A phenylalanine on a helix, with other hydrophobic residues and several lysines nearby, marks the site considered here on signal peptidase I from Lachnotalea glycerini. The binder is a 112-residue nanobody. All structures and binding outcomes below are computed, and none has been measured.

Target sequence, possibly a single domain: MQDGRFDLDSSSAKDFMSFLFEKKKINKIKIIGKSMEPTIMKGEVVRFENDISNLKVGDIVLFFNKDHLTTHRICEIILNYNTKYYITRGDSENSGVEKIKEEIILGKVLL

Starting nanobody: EVQLVESGGGLVQAGGSLRLSCVASGIILRDHLIAWYRQPPGNERDWVATILDDDSRSADSVKGRFTVSRDNAKNTLYLQMNSLEPEDTATYYCWDLQENIWGQGTLVTVSS

Folding the sequences together gives this model.
């Protein structure tokens, strides 16, 4: 399986995320995949908060993965000199692994 | 079933204008965050513009040239694109953040 990691640094994505946080009206999302089953079932509507200042291993995050929103659990936090990376994976057995930066994280899922 | 269907793409001369439509079904579009994205050939999707309530935002690359509007009676989101440049060539998509669903896209080709 090819590693699905990517780095979403475009100014357009950053502008969109800033728009969402500035408005703060969107705090629910429908889960369309099975990667977090059984923790979050396909079709379940979950709440999220935009404050990501204290993310920890075990937190569930919402991020933009290339061409769709992804909801996965932080399995590891890697600290390089000026760069923090989060290793994420879904709770289901067949979930892939991502290495992402904080700037594509839209929020922390509230269970 | 929620669906988003884009239309209005085509071939247009540089400096020209085009209006794209995104028709929604299965939702009341006004109640959702719907965004326009575009994917240039061989590149990743980039955000273009978003409308939420009465407020809108657009990417710097299209600021002043593209305008988002909504017709609630037709459950349709529009992207008015003016002063088109060859760099605007892309497949344009609309996206519902809350339903996490994309349309199939509409191709815009801007010739020099």
């Amino acid at each position: 399986m090819q590693d699905g990691r990517f780095d979403l640094d475009s100014s357009s994505a950053k502008d969109f995320m800033s728009f969402l946080f500035e408005k703060k009206k969107i705090n629910k999302i429908k889960i369309i995949g099975k990667s977090m089953e059984p923790t979050i079932m396909k079709g379940e509507v979950v709440r999220f908060e935009n404050d990501i200042s204290n993310l920890k291993v075990g937190d569930i995050v919402l991020f933009f993965n290339k061409d769709h929103l992804t909801t996965h659990r932080i399995c590891e936090i890697i600290l390089n000199y000026n760069t923090k990376y989060y290793i994420t994976r879904g709770d289901s057995e067949n979930s892939g692994v991502e290495k992402i930066k904080e700037e594509i994280i839209l929020g922390k899922v509230l269970l | 079933e929620v669906q988003l269907v884009e239309s209005g793409g085509g071939l247009v001369q540089a400096g020209g204008s085009l209006r794209l439509s995104c028709v929604a079904s299965g939702i009341i579009l006004r109640d959702h965050l719907i965004a326009w994205y575009r994917q240039p050939p061989g590149n990743e999707r980039d955000w273009v513009a978003t409308i939420l309530d009465d407020d809108s935002r657009s990417a710097d690359s299209v600021k002043g040239r593209f305008t988002v509007s909504r017709d609630n009676a037709k459950n349709t989101l529009y992207l008015q694109m003016n002063s088109l440049e060859p760099e605007d060539t892309a497949t344009y998509y609309c996206w519902d953040l809350q339903e996490n669903i994309w349309g199939q896209g509409t191709l815009v080709t801007v010739s020099s």

Numbering runs sequentially along each chain rather than by an antibody scheme. Each step makes one swap in the template, the best design so far, which at the outset is the starting nanobody.

The first step is Leu33Tyr, in CDR1, where the binder's leucine rests against Phe16, Leu20 and Ile26 of the target. With this swap, the predicted association seems to deteriorate. The variant cannot be placed with confidence, so its contacts are unknown. A larger ring with a polar hydroxyl may fit poorly among these hydrophobic side chains.

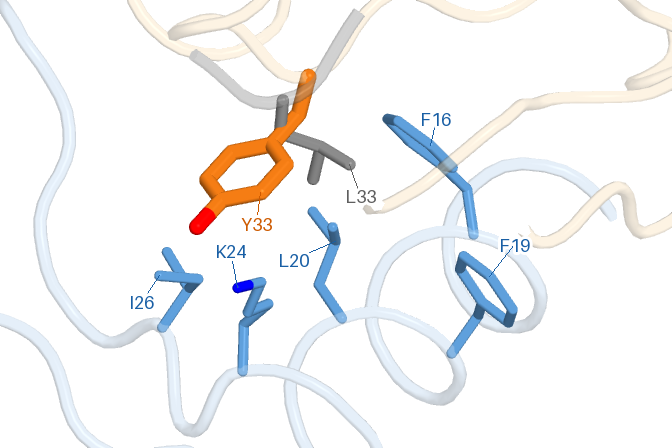
Leu33Tyr near target Phe16, Leu20 and Ile26, with the old side chain in gray, the new one in orange and target residues in blue. Dashes in these pictures mark polar contacts in a single prediction; only those that persist from model to model count as bonds in the text.

Thr50Leu replaces a CDR2 threonine that lies against the target's Phe16 and Phe19. The predicted affinity declines from that of the template, and no reliable pose emerges. Leucine would ordinarily suit aromatic neighbors, which suggests that the space here calls for threonine's compact shape.

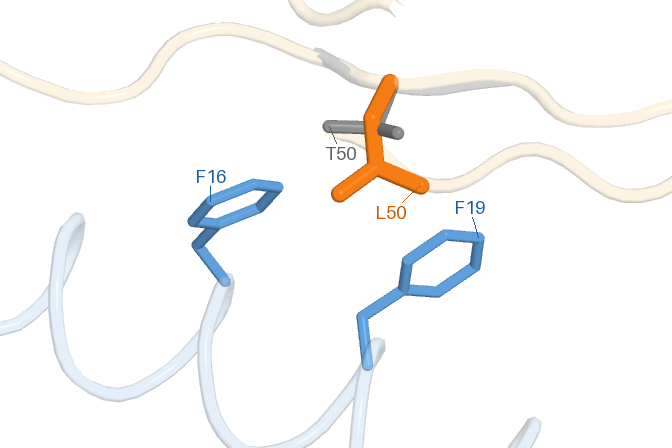
Thr50Leu, laid onto the template's pose, with target Phe16 and Phe19.

In CDR3, Leu97Lys changes a side chain that touches Ile26 and Leu69 of the target. This variant is expected to bind more weakly than the template. Its position on the target is uncertain, but burying a charged amine between aliphatic residues is a plausible cost.

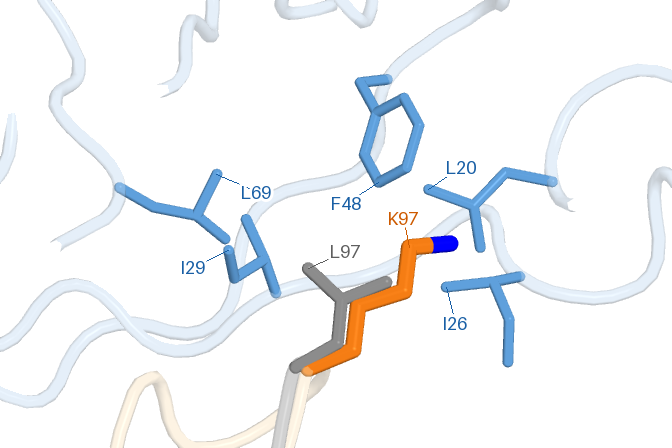
Leu97Lys, laid onto the template's pose, with target Ile26, Ile29 and Leu69.

Asp55Pro alters a CDR2 aspartate that leans on the target's Lys23 and forms a salt bridge with it. The computed effect on binding is unfavorable, and the model settles on no dependable arrangement. Proline both removes the charge and restricts the backbone, so either could be responsible.

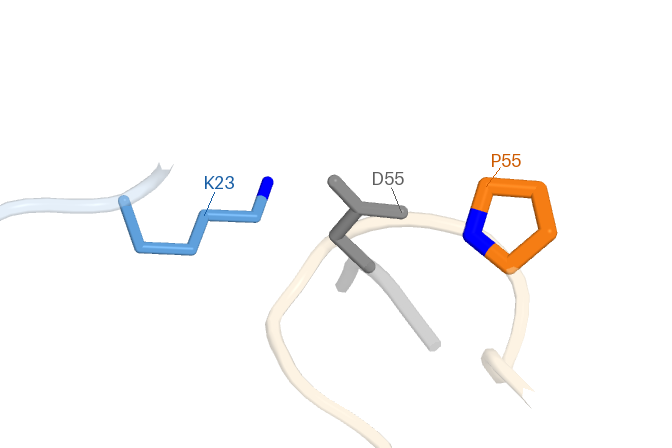
Asp55Pro, laid onto the template's pose, with target Lys23.

Asp55Asn exchanges the same partner of Lys23 for an amide of nearly identical shape. Here the modelled association seems to worsen, again without a trustworthy pose. Since size hardly changes, the loss of negative charge is the likeliest explanation common to both swaps.

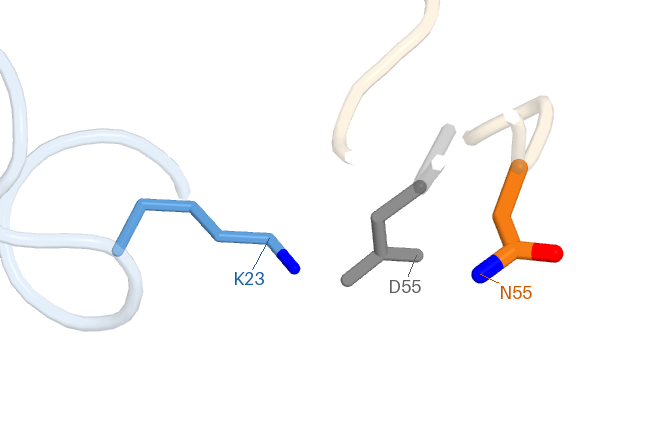
Asp55Asn, laid onto the template's pose, with target Lys23.

Glu99Arg reverses the charge of a CDR3 glutamate that pairs with Lys30 on a strand of the target. The affinity prediction falls below the template's, and the complex is not modelled with confidence. Arginine presumably turns an attraction to that lysine into a repulsion.

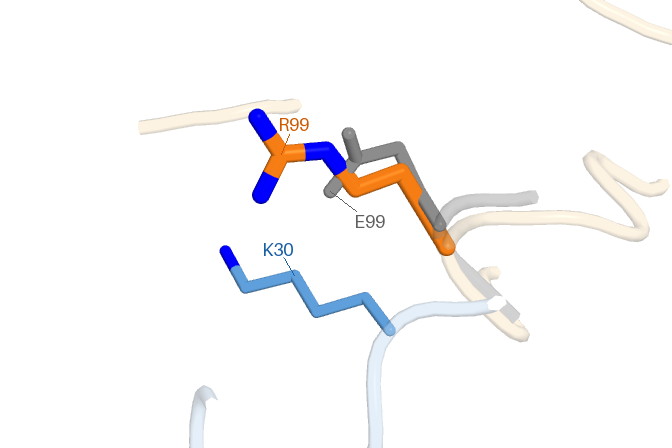
Glu99Arg, laid onto the template's pose, with target Lys30.

Leu97Gly removes the binder side chain that meets the target's Ile26 and Leu69. The prediction is for weaker binding than the template offers, with no convincing placement. Glycine adds no charge, so this step and the lysine swap together suggest that the hydrophobic bulk itself matters.

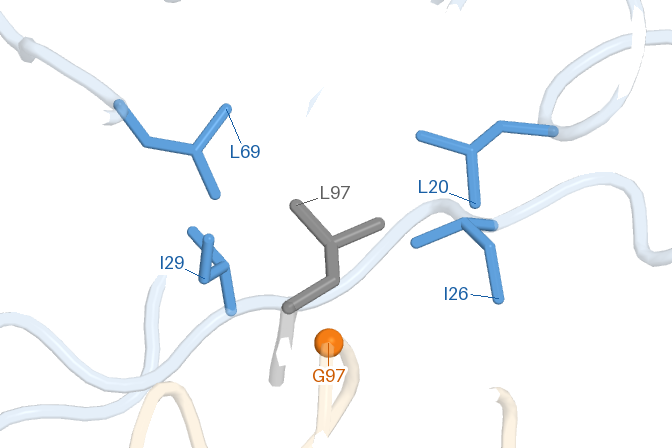
Leu97Gly with target Leu20, Ile26, Ile29 and Leu69.

Leu52Phe puts a ring in place of the CDR2 leucine that contacts Phe19 and Lys23 of the target. For predicted binding, the call is favorable, and this variant becomes the template. The phenylalanine lies against the target's Lys25 and Ile26 instead. Its broad face probably covers the isoleucine and the aliphatic stem of the lysine, which leucine did not reach.

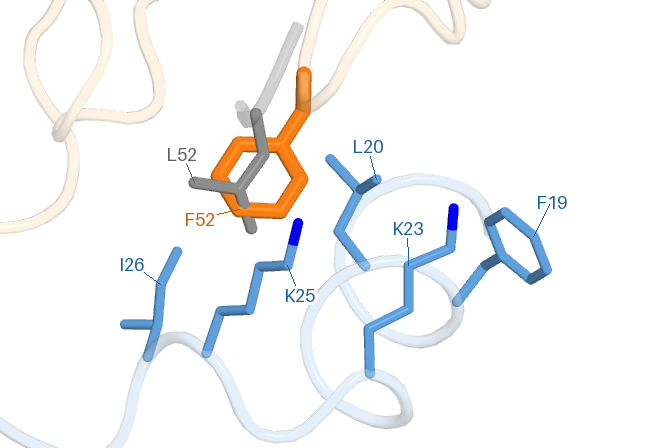
Leu52Phe with target Phe19, Lys23, Lys25 and Ile26.

Asn100Gln lengthens by one methylene a CDR3 residue that, in this template, touches the target's Ile32. With the swap, the computed association seems to improve greatly, and Gln100 is carried forward alongside Phe52. The glutamine contacts Ile29, Ile32 and Leu69 and makes a hydrogen bond to the backbone of Lys30. Elsewhere, binder Leu33 gains contact with target Phe16, and binder Arg45 forms a salt bridge with target Asp67. The extra length appears to let the amide reach the strand while the stem lies on hydrophobic residues.

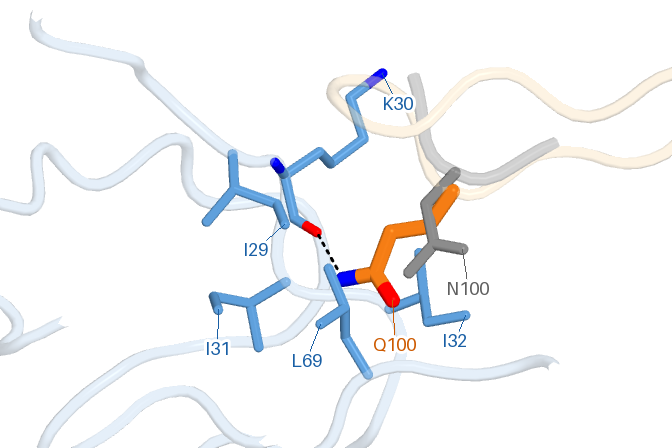
Asn100Gln with target Ile29, Lys30, Ile32 and Leu69.

Asp55Glu extends the binder's aspartate, which now touches the target's Phe19 as well as pairing with Lys23. The predicted affinity shows no real departure from the template, which keeps its aspartate. Glutamate loses the Phe19 contact but retains the salt bridge. Set beside proline and asparagine, it suggests that charge matters more here than exact length.

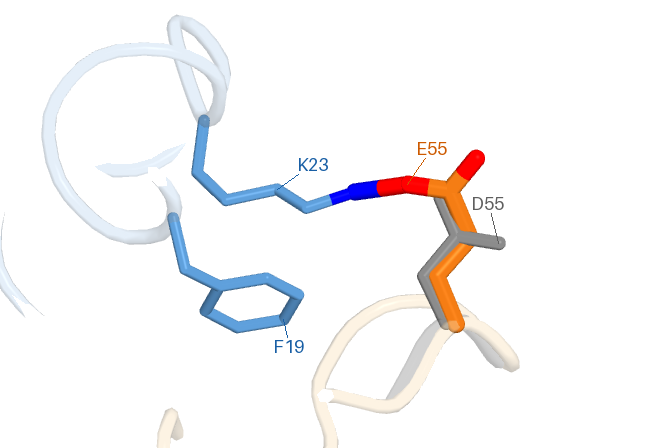
Asp55Glu with target Phe19 and Lys23.

Thr50Asp introduces a carboxylate where the binder's threonine meets Phe16 and Phe19 of the target. This variant is predicted to bind far more weakly than the template, and it yields no credible pose. Aspartate would probably shed water against the rings without finding a compensating partner. Taken with the leucine result, this points to a need for a side chain that is both small and uncharged.

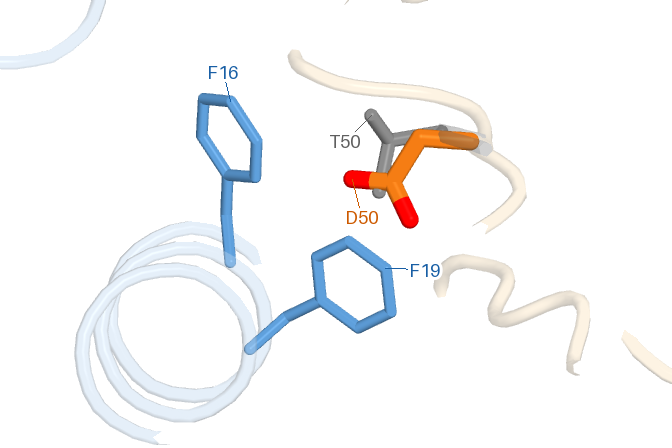
Thr50Asp, laid onto the template's pose, with target Phe16 and Phe19.

Ser56Asn changes a CDR2 serine that only grazes the target's Phe19. The modelled effect on binding is neutral, and the serine stays. Asparagine makes the same marginal contact, as might be expected where one small polar residue replaces another at the rim of an interface.

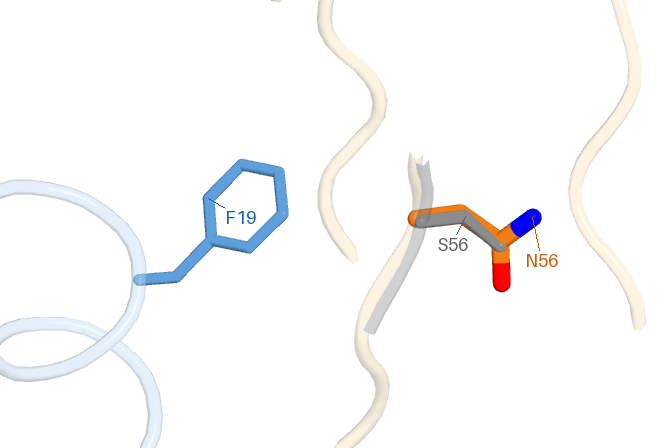
Ser56Asn with target Phe19.

Ala59Gly takes the methyl group from a CDR2 residue that brushes Ser12 of the target. With it gone, the predicted association seems to weaken, so the template is unchanged. Glycine makes no consistent contact, and the binder shifts. Its Leu33 moves from target Phe16 and Phe19 to Met17 and Phe21, and its Trp47 from Asp15 to Ala13. These exchanges do not clearly explain the decline, although a more flexible backbone may contribute.

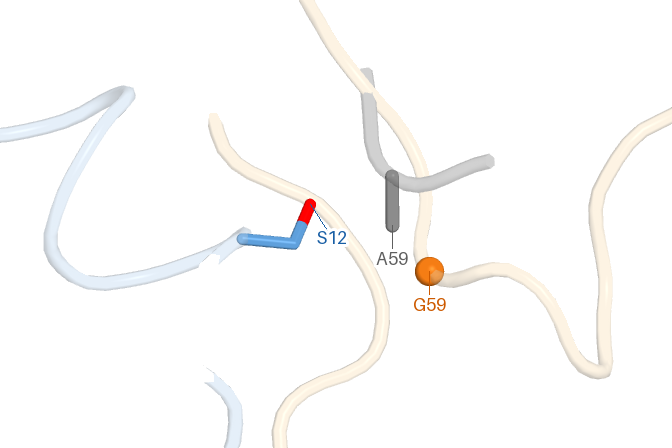
Ala59Gly with target Ser12.

Leu97Phe enlarges the CDR3 leucine, whose contact in the current template is with the target's Leu69. The computed affinity improves on the template, and Phe97 joins Phe52 and Gln100. The ring sits among Met17, Phe21, Ile26, Ile29, Phe48 and Leu69 of the target. The pose shifts as well: binder Leu33 leaves Phe16 and Phe19 for Phe21, Trp47 leaves Asp15 for Ala13, and Arg45 comes to rest against Asp67. Since a similar movement accompanies Ala59Gly, the gain more likely comes from filling a hydrophobic pocket that leucine only partly occupied.

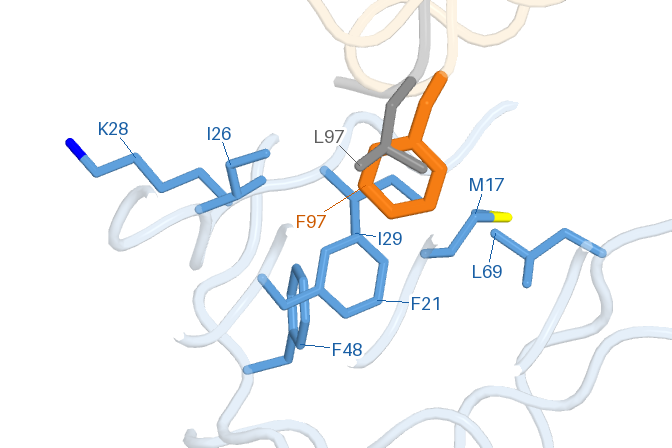
Leu97Phe with target Met17, Phe21, Ile26, Ile29, Phe48 and Leu69.

Gln100Lys replaces the binder's glutamine, now lying against the target's Ile29 and Ile32, with a charged residue. Binding is expected to be much weaker than the template's, and the variant's pose is unresolved. Lysine has ample reach, so length alone seems insufficient. A positive charge among isoleucines and near the target's Lys30 probably suits the position far less than a neutral amide.

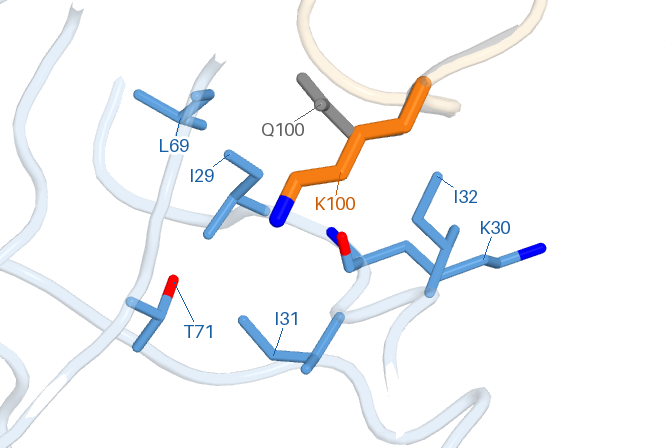
Gln100Lys, laid onto the template's pose, with target Ile29, Lys30 and Ile32.

Phe97Asn puts a small amide in place of the binder's ring, which is surrounded by the target's Met17, Phe21, Ile26, Ile29, Phe48 and Leu69. The computed verdict on binding is strongly unfavorable, and no reliable complex is obtained. Asparagine would leave the pocket underfilled and place a polar group inside it, in keeping with the results for glycine and lysine.

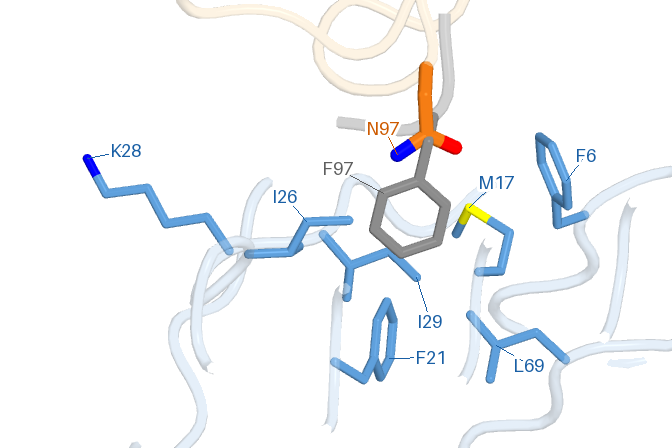
Phe97Asn with target Met17, Phe21, Ile26, Ile29 and Leu69.

The best design overall therefore carries Leu52Phe, Asn100Gln and Leu97Phe. It is predicted to bind far better than the starting nanobody, and its interface is modelled with confidence.

Final nanobody: EVQLVESGGGLVQAGGSLRLSCVASGIILRDHLIAWYRQPPGNERDWVATIFDDDSRSADSVKGRFTVSRDNAKNTLYLQMNSLEPEDTATYYCWDFQEQIWGQGTLVTVSS

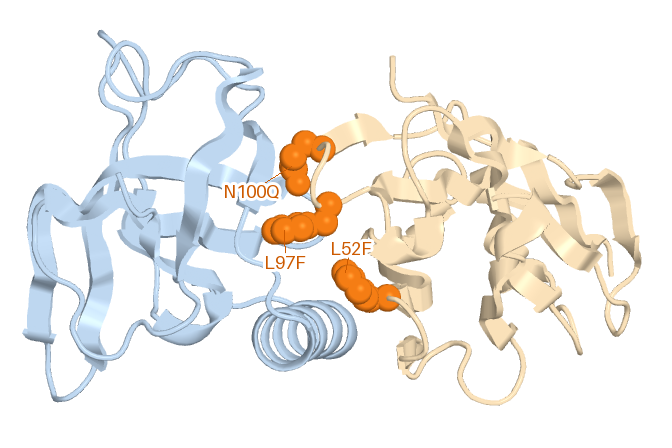
The whole final complex, with the target in pale blue, the binder in pale orange and the side chains that differ from the start as orange spheres.

On this target, the predictions favor a hydrophobic center bordered by acidic residues. Binder position 97 does best with phenylalanine, in the pocket lined by the target's Met17, Phe21, Ile26, Ile29, Phe48 and Leu69. Next to it, position 33 prefers leucine to tyrosine. Position 52 favors an aromatic ring, which in the final pose covers target Leu20, Lys24 and Ile26, while position 50 favors a compact, uncharged threonine against Phe16. Position 100 calls for the long, neutral side chain of glutamine beside target Ile29 and Ile32, although its hydrogen bond to Lys30 does not persist in the final model.

At the border, the predictions favor an acid at binder position 55, where the final aspartate pairs with target Lys23 and Lys24, and glutamate at 99, facing Lys30. Position 56 accepts serine or asparagine, and 59 does better with alanine than glycine. Further contacts, including binder Asp53 with target Lys24, Glu44 and Asp46 with Lys66, and the backbone hydrogen bond between Gln98 and Lys30, appear in the model but remain untested by swaps. The changes to avoid, on these predictions, are charge at 50, 97 or 100, a small or polar residue at 97, extra bulk at 33 or 50, and the loss of the acids at 55 and 99 that face the target's lysines.